# Tuning a nanobody against a VapC toxin

The target is a VapC family toxin from a type II toxin-antitoxin system of an Alphaproteobacteria bacterium. Our starting nanobody centers on the target's Tyr15, Asn58 and His59, meeting them with CDR1, CDR2 and nearby framework residues, while CDR3 reaches toward target Asp17, Arg19 and Glu56. Every structure here is modeled, and every verdict on binding is a prediction drawn from the modeled interface, with nothing measured.

Target: MKILFDSHALFWFLYGDRRFSKRARAVIEADETISVASAVSVWEFANKFRLGKWPEANHIANFFLETMAEQGMEVLPISAPHAQRAGLIEGAHRDPFDRMLAAQSQIEQMPLVTADPAFKAFGIRTIW

Starting nanobody: QVQLVESGGGVVQPGRSLRLSCAASGSISSAIELGWYRQAPGKQRELVASIILARSLTNYADSVKGRFTISRDNSKNTMYLQMNSLKPEDTAVYYCYAIRADEASTEPDGYDIYWGQGTQVTVSS

Predicted structure:
């Protein structure tokens, strides 16, 4: 089973943050689970780090690909179908990073690891 | 609070080695990230080396890979930057930093970043 991380869940998982769900960790650590990180997440980390909005994302903003390789995570690129869906998805959610993750979760049929209940509005399967 | 104090900077000839130390007043084992930045005259700060502690993930800038090694000694509350095969391009002020989670905070962004004062490294030819 392939699962997709939202950006904050990925950060919390990598940094050992207590906010990361024990149940989600158990799913991720199962032998059959393949963890996937989106290219949109590196964009979010790098953008918010540059703007001073997420200064603690220092390492992952600067060494994303190295970190993913060392953790055995797949990196999902952004495709034109992903971008089209993200732009057209119905709903009140305005954050373009979250809209992209929801679109990728739908198209690639991967549950999204997220603590944010707002993702329920996109009709996707979430893990937390 | 954590205070970081750097030492080990100096003037060295190309090809030589230098070890920087960063002593902490608080426990660095509770940090989530440790690392080193440098800033050369007229240039922007560059992240040189960094560790995410929960996973022992260590990464280096391409310019220093294979020559520099970051490490730590929790019993001495100290981190190090071993710099081998030094080049004139490595001339900079080197800063250590630490990021700690505020364990008492319930806020999503409960992190503190601590910086050292900087130590000069000069590689002259």

Numbering runs sequentially along each chain, without an antibody scheme. All changes are to the nanobody, and each trial is compared with the working design, the best so far.

## Trial 1

Ile51Tyr+Arg55Phe+Ser105Glu alters CDR2 and CDR3. Ile51 grazes target His59, Arg55 packs on target Phe13 and Leu14 and hydrogen-bonds to the Phe13 backbone, and Ser105 has no steady partner. In the model, the combination appears to impair binding severely, leaving no reliable pose. Phenylalanine cannot supply that hydrogen bond, though the other changes may share the blame.

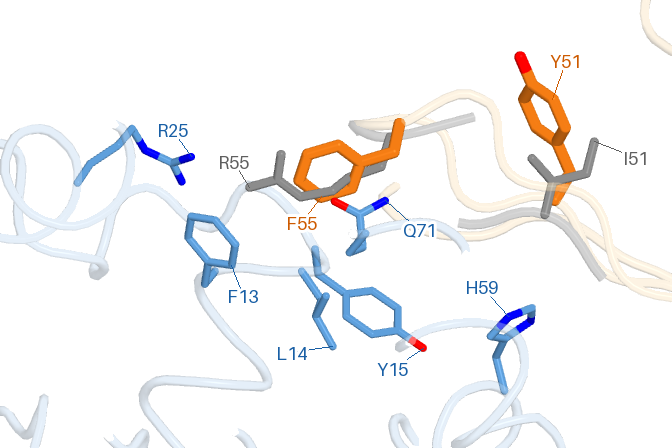
Arg55Phe and Ile51Tyr near target Phe13, Leu14 and His59, with old side chains gray, new ones orange and target residues blue. These views use one predicted model apiece and draw its polar contacts as dashes; only those that persist from model to model count as bonds in the text.

## Trial 2

In Glu33Arg+Glu103Asp, CDR1's Glu33 starts out hydrogen-bonded to target Tyr15, Asn58 and the His59 backbone, while CDR3's Glu103 has no regular contact. One would expect this variant to bind far more weakly. It finds no convincing pose, perhaps because arginine is too long for that polar cluster.

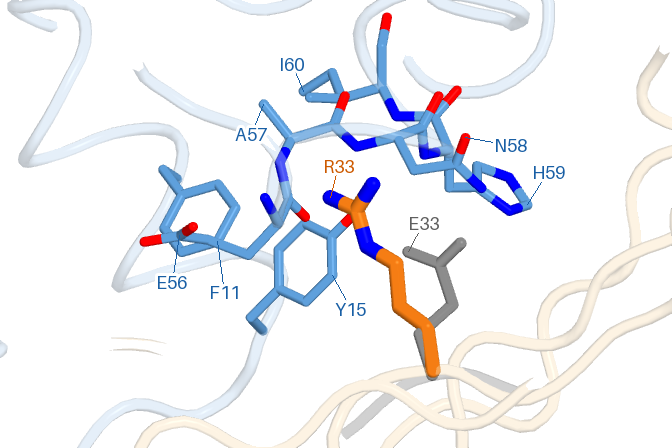
Glu33Arg laid onto the earlier design's pose, near target Tyr15, Asn58 and His59.

## Trial 3

Glu33Gln+Thr58Ser revisits that glutamate and trims a CDR2 threonine that brushes target Glu70. The pair makes for a better predicted binder and becomes the working design.

Gln33 packs on target Tyr15 and hydrogen-bonds to Asn58 and the Glu56 backbone. An amide can donate to a backbone carbonyl and avoids placing negative charge near Glu56, which may help. Ser58 has no steady contact, but the nanobody's Glu103 gains a salt bridge to target Arg18, so the credit is uncertain.

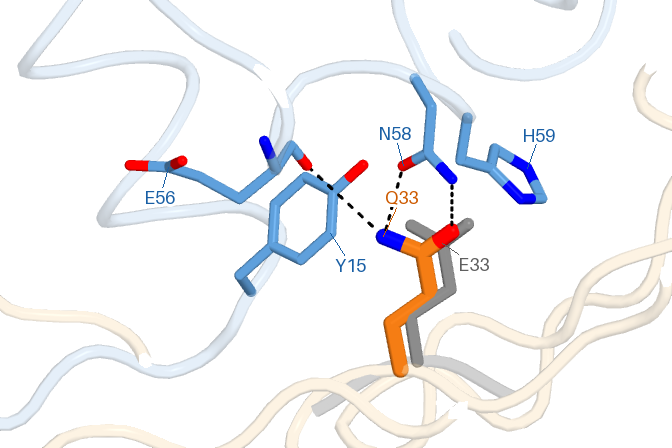
Glu33Gln with target Tyr15, Glu56, Asn58 and His59.

## Trial 4

Ala54Pro+Tyr97Ala replaces a CDR2 alanine resting on target Tyr15 and a CDR3 tyrosine hydrogen-bonded to target Asn58. Modeled binding suffers badly, and no dependable pose remains. Alanine removes both ring and hydroxyl, while proline may distort CDR2.

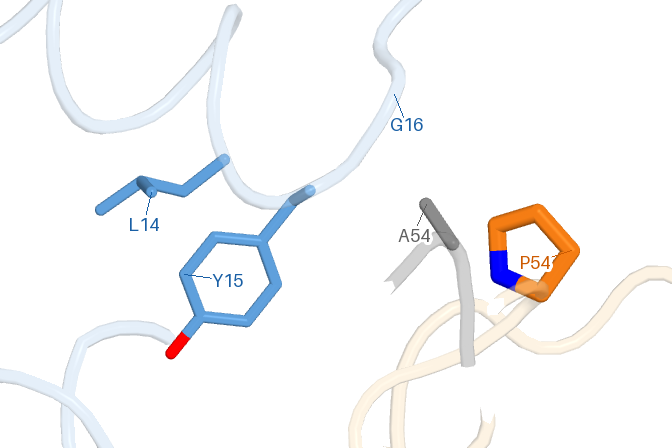
Ala54Pro laid onto the earlier design's pose, beside target Leu14, Tyr15 and Gly16.

## Trial 5

Ser56Asn+Ala101Glu changes a CDR2 and a CDR3 residue, neither in steady contact with the target. This variant should, by prediction, bind more weakly. Glu101 forms a salt bridge with target Arg18 and Asn56 stays unengaged, so the contacts don't explain the loss.

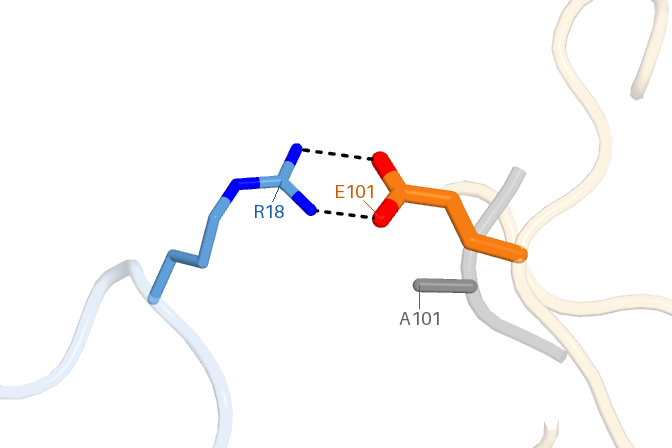
Ala101Glu with target Arg18.

## Trial 6

Ile52Thr+Leu57Tyr stays within CDR2, where Ile52 packs on target Tyr15 and His59, and Leu57 on target Thr67 and Glu70. The result is a much worse predicted binder with no settled pose. Threonine offers those rings less nonpolar surface, and tyrosine may crowd the target helix.

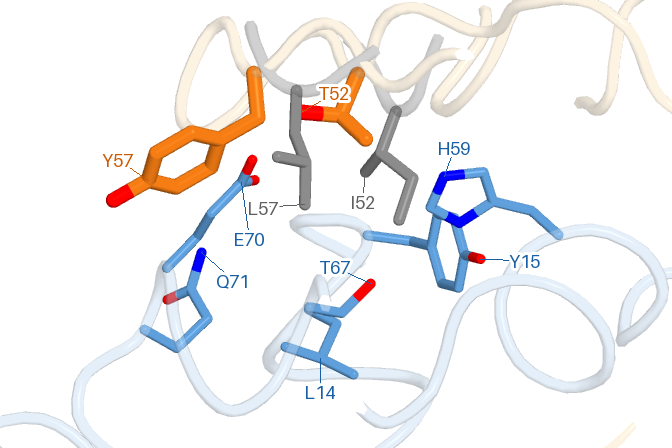
Leu57Tyr and Ile52Thr near target Tyr15, His59, Thr67 and Glu70.

## Trial 7

Leu57Phe+Asn59Arg swaps that leucine along with CDR2's Asn59, which hydrogen-bonds to target His59 and packs on Phe63. The changes appear to damage binding heavily, and the model cannot place the nanobody reliably. Both side chains grow, so crowding is plausible.

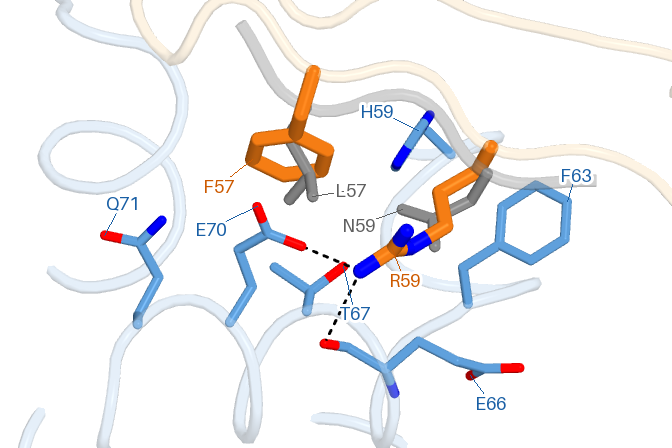
Asn59Arg and Leu57Phe near target His59, Phe63, Thr67 and Glu70.

## Trial 8

Next is Arg55Ile+Tyr111His. Arg55 now hydrogen-bonds to the backbone of target Phe13 and Leu14, despite the like charge of target Arg25 nearby. CDR3's Tyr111 packs on target Phe11 and Glu56 and hydrogen-bonds to Asp17. One would expect weaker binding from this variant.

Ile55 keeps only a contact with target Gln71. His111 packs on target Pro55 and Glu56 and hydrogen-bonds to the latter, but loses Phe11 and Asp17. Those losses seem to outweigh any relief of charge repulsion.

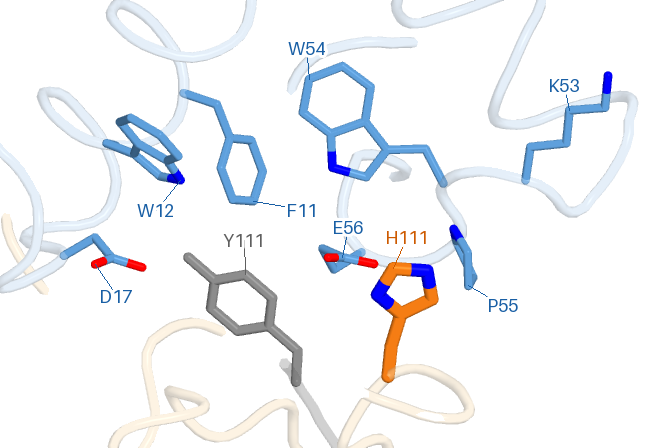
Tyr111His with target Phe11, Asp17, Pro55 and Glu56.

## Trial 9

Ile51Thr+Tyr97Pro changes the isoleucine skimming target His59 and the tyrosine bonded to target Asn58. This gives a far poorer predicted binder, without a credible pose. Proline loses the hydrogen bond and may disrupt the strand leading into CDR3.

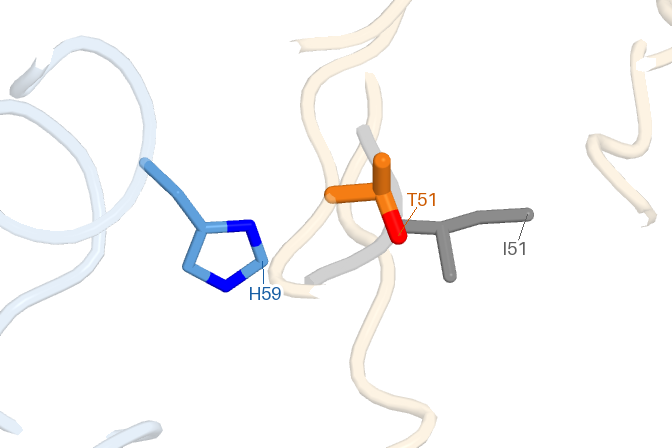
Ile51Thr with target His59.

## Trial 10

Ser50Arg+Ile52Pro replaces two CDR2 neighbors of target His59: Ser50 hydrogen-bonds to it, and Ile52 packs on it and Tyr15. Modeled binding falls sharply, with no trustworthy pose. Arginine probably overfills the serine's space, and proline may bend the strand.

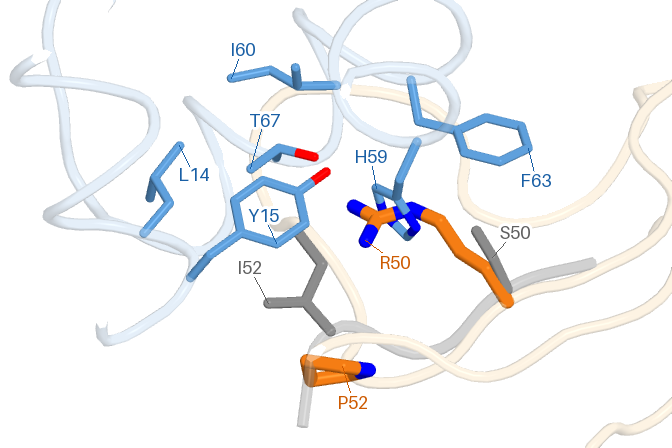
Ser50Arg and Ile52Pro laid onto the earlier design's pose, near target Tyr15, His59 and Phe63.

## Trial 11

Ile99Val+Asp109Glu+Ile113Met lies wholly in CDR3. Ile99 packs on target Glu56, Ile113 on target Pro55, and Asp109 only brushes target Arg19 and Glu56. The variant is expected to bind more tightly and becomes the working design.

Val99 and Met113 keep the old partners. Glu109 reaches further, forming a salt bridge with target Lys48, hydrogen-bonding to His8 and packing on Trp54. The nanobody's Pro108 backbone and Tyr111 also gain hydrogen bonds to target Trp12. A better-seated loop may explain the gain, though no change is tested alone.

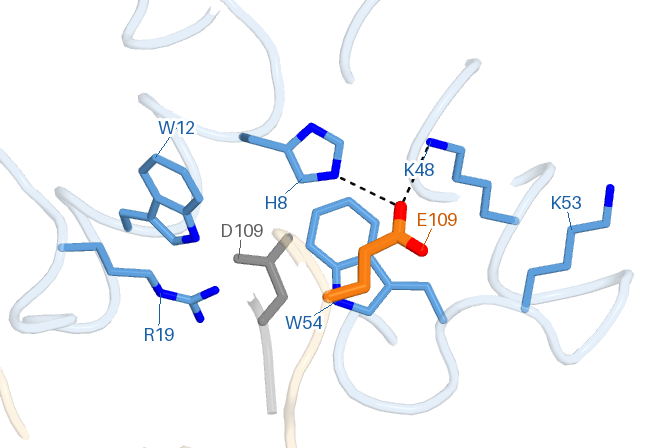
Asp109Glu with target His8, Trp12, Lys48 and Trp54.

## Trial 12

Ile52Ala+Pro108Tyr+Glu109Asp shortens that glutamate, trims the isoleucine on target Tyr15 and His59, and replaces a proline touching target His8 and Trp12. It makes for a much worse predicted binder that lacks a stable pose. The starting design accommodates Asp109, so lost packing at 52 or a reshaped loop at 108 seems the likelier cause.

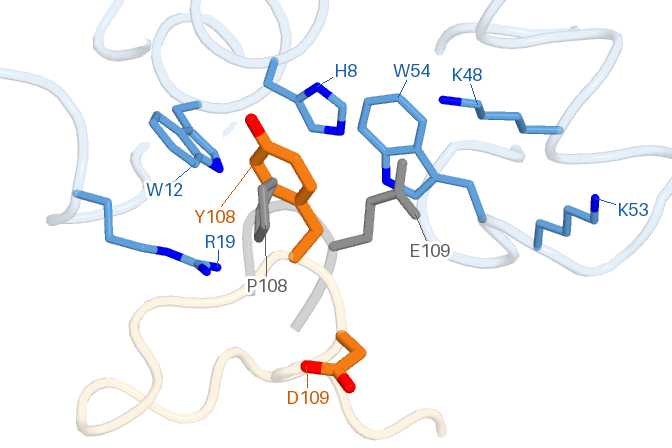
Pro108Tyr and Glu109Asp near target His8, Trp12 and Lys48.

## Trial 13

In Ser50Gln+Asn59Gly+Glu107Gln, the first two residues originally hydrogen-bond to target His59, and CDR3's Glu107 binds target Arg19 through its backbone. The set appears to impair binding greatly, and no clear pose emerges. Glutamine can keep a backbone bond, so suspicion falls on disturbing both His59 partners.

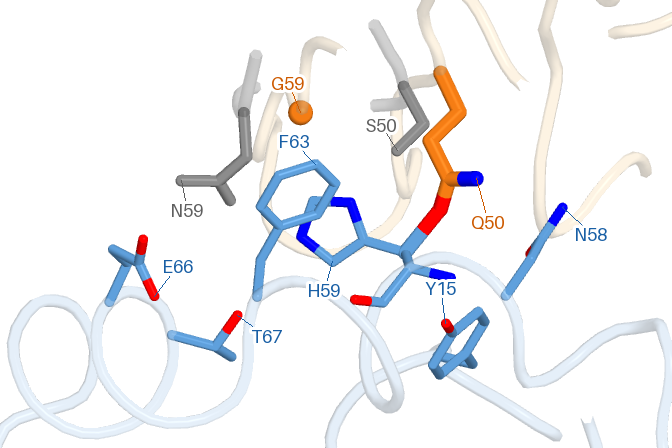
Ser50Gln and Asn59Gly near target Asn58, His59 and Phe63.

## Trial 14

Leu57Met+Tyr97Phe alters the leucine on target Thr67 and Glu70 and the tyrosine bonded to target Asn58. One would expect a looser complex from this variant.

Met57 trades target Glu70 for Gln71. Phe97 packs on target Asn58 but cannot hydrogen-bond, suggesting the hydroxyl matters. The nanobody's Gln33 also loses its bond to target Glu56, and Ala54 slips off Tyr15.

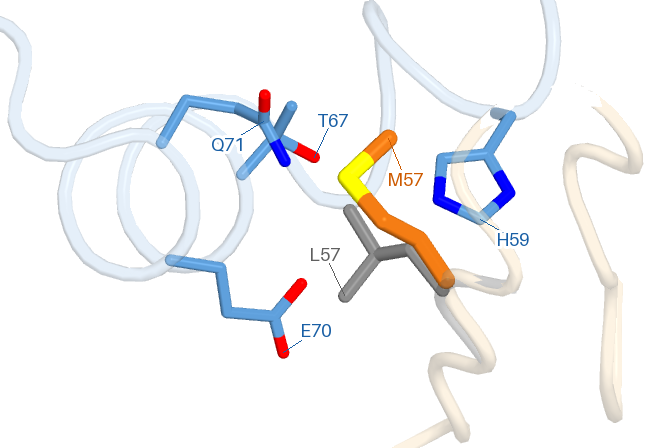
Leu57Met with target Thr67, Glu70 and Gln71.

## Trial 15

Gln33Tyr+Tyr111Trp enlarges two well-connected residues. Gln33 touches target Tyr15, Glu56 and Asn58, while Tyr111 now hydrogen-bonds to target Trp12, Asp17 and Arg19. The prediction is a far worse binder with no reliable pose. Tyrosine may not fit at 33, and tryptophan sacrifices the hydroxyl at 111.

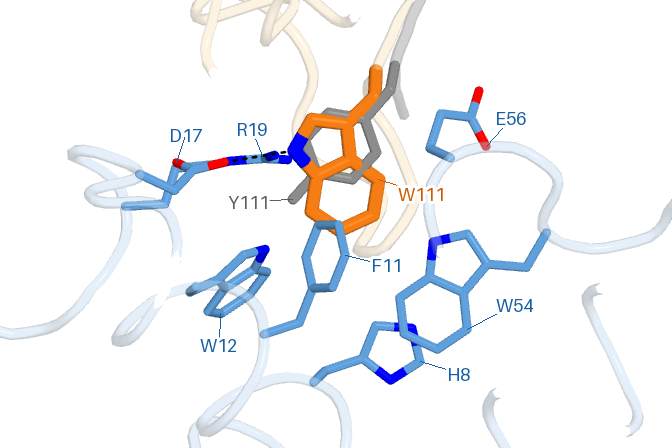
Tyr111Trp near target Phe11, Trp12, Asp17 and Arg19.

## Trial 16

Ile32Leu+Glu109Gly changes a CDR1 residue packed on target Tyr15 and removes the side chain reaching target His8, Lys48 and Trp54. In the model, the pair appears to enhance binding, and it becomes the working design.

Leu32 only grazes target Tyr15 and Gly16, but Gly109 hydrogen-bonds through its backbone to target Asp17 and Arg19. The backbones of nanobody Asp102 and Ser105 also engage Arg19, and Pro108 packs on target Trp12. Glycine's flexibility may let CDR3 settle here, outweighing the lost salt bridges to target Lys48 and Arg18.

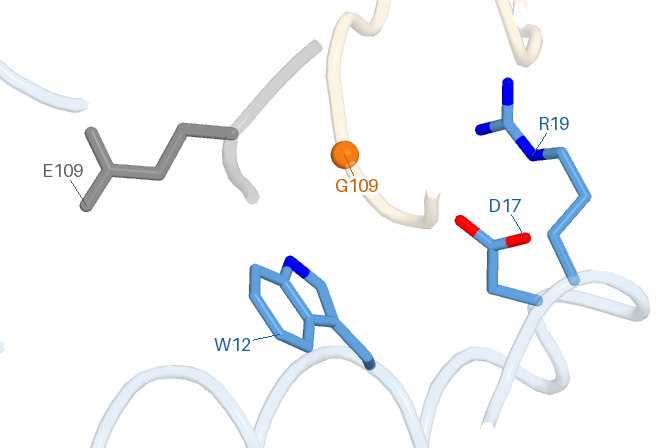
Glu109Gly with target Trp12, Asp17 and Arg19, the old binder laid onto the new pose.

## Trial 17

Gln33Asn+Thr106Asp shortens the amide contacting target Tyr15, Glu56 and Asn58, and replaces a CDR3 threonine that skims target Arg19. This variant is expected to bind more tightly, so it is carried forward.

Asn33 keeps target Tyr15 and Asn58 but drops the Glu56 bond, while framework Tyr37 gains packing on target Phe49. Asp106 still only skims Arg19. A closer fit or charge attraction could contribute, but the contacts don't settle it.

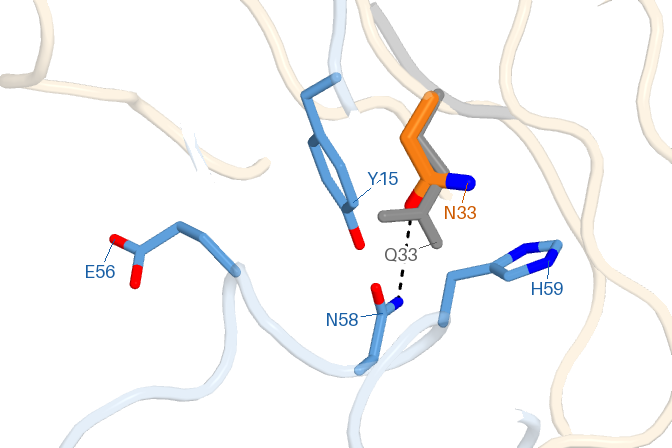
Gln33Asn with target Tyr15, Glu56, Asn58 and His59.

## The resulting design

The best design is the one from trial 17, carrying Ile32Leu+Glu33Asn+Thr58Ser+Ile99Val+Thr106Asp+Asp109Gly+Ile113Met. Its interface is modeled with confidence, and it is predicted to bind far better than the start.

Final nanobody: QVQLVESGGGVVQPGRSLRLSCAASGSISSALNLGWYRQAPGKQRELVASIILARSLSNYADSVKGRFTISRDNSKNTMYLQMNSLKPEDTAVYYCYAVRADEASDEPGGYDMYWGQGTQVTVSS

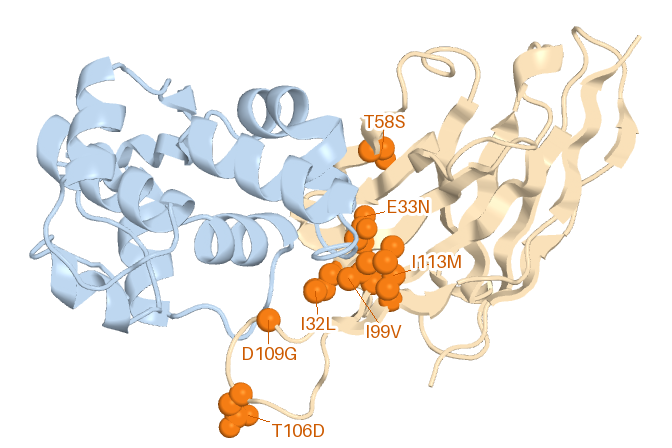
The final complex, target pale blue and nanobody pale orange, with side chains that differ from the start as orange spheres.

## What this target wants

The predictions favor compact polar partners for target Asn58 and His59: an amide at nanobody position 33, Ser50 and Asn59, joined by the hydroxyls of Tyr37 and Tyr97. Around them, the favored designs keep aliphatic packing from Leu47, Ile52 and Leu57, with Arg55 bonding to the target backbone at Phe13 and Leu14.

In CDR3, they favor Pro108 against target Trp12, Gly109 in a loop offering its backbone to target Asp17 and Arg19, and Tyr111 combining ring packing with a hydrogen bond. Nonpolar residues at 99 and 113 cover target Glu56 and Pro55.

They disfavor bulky replacements at 33, 50, 57 and 59, shrinking Ile52, losing either tyrosine hydroxyl at 97 or 111, and new prolines at 52, 54 or 97. An added salt bridge alone is no guarantee of a better prediction. Since every trial combines changes, these preferences for single positions remain inferences.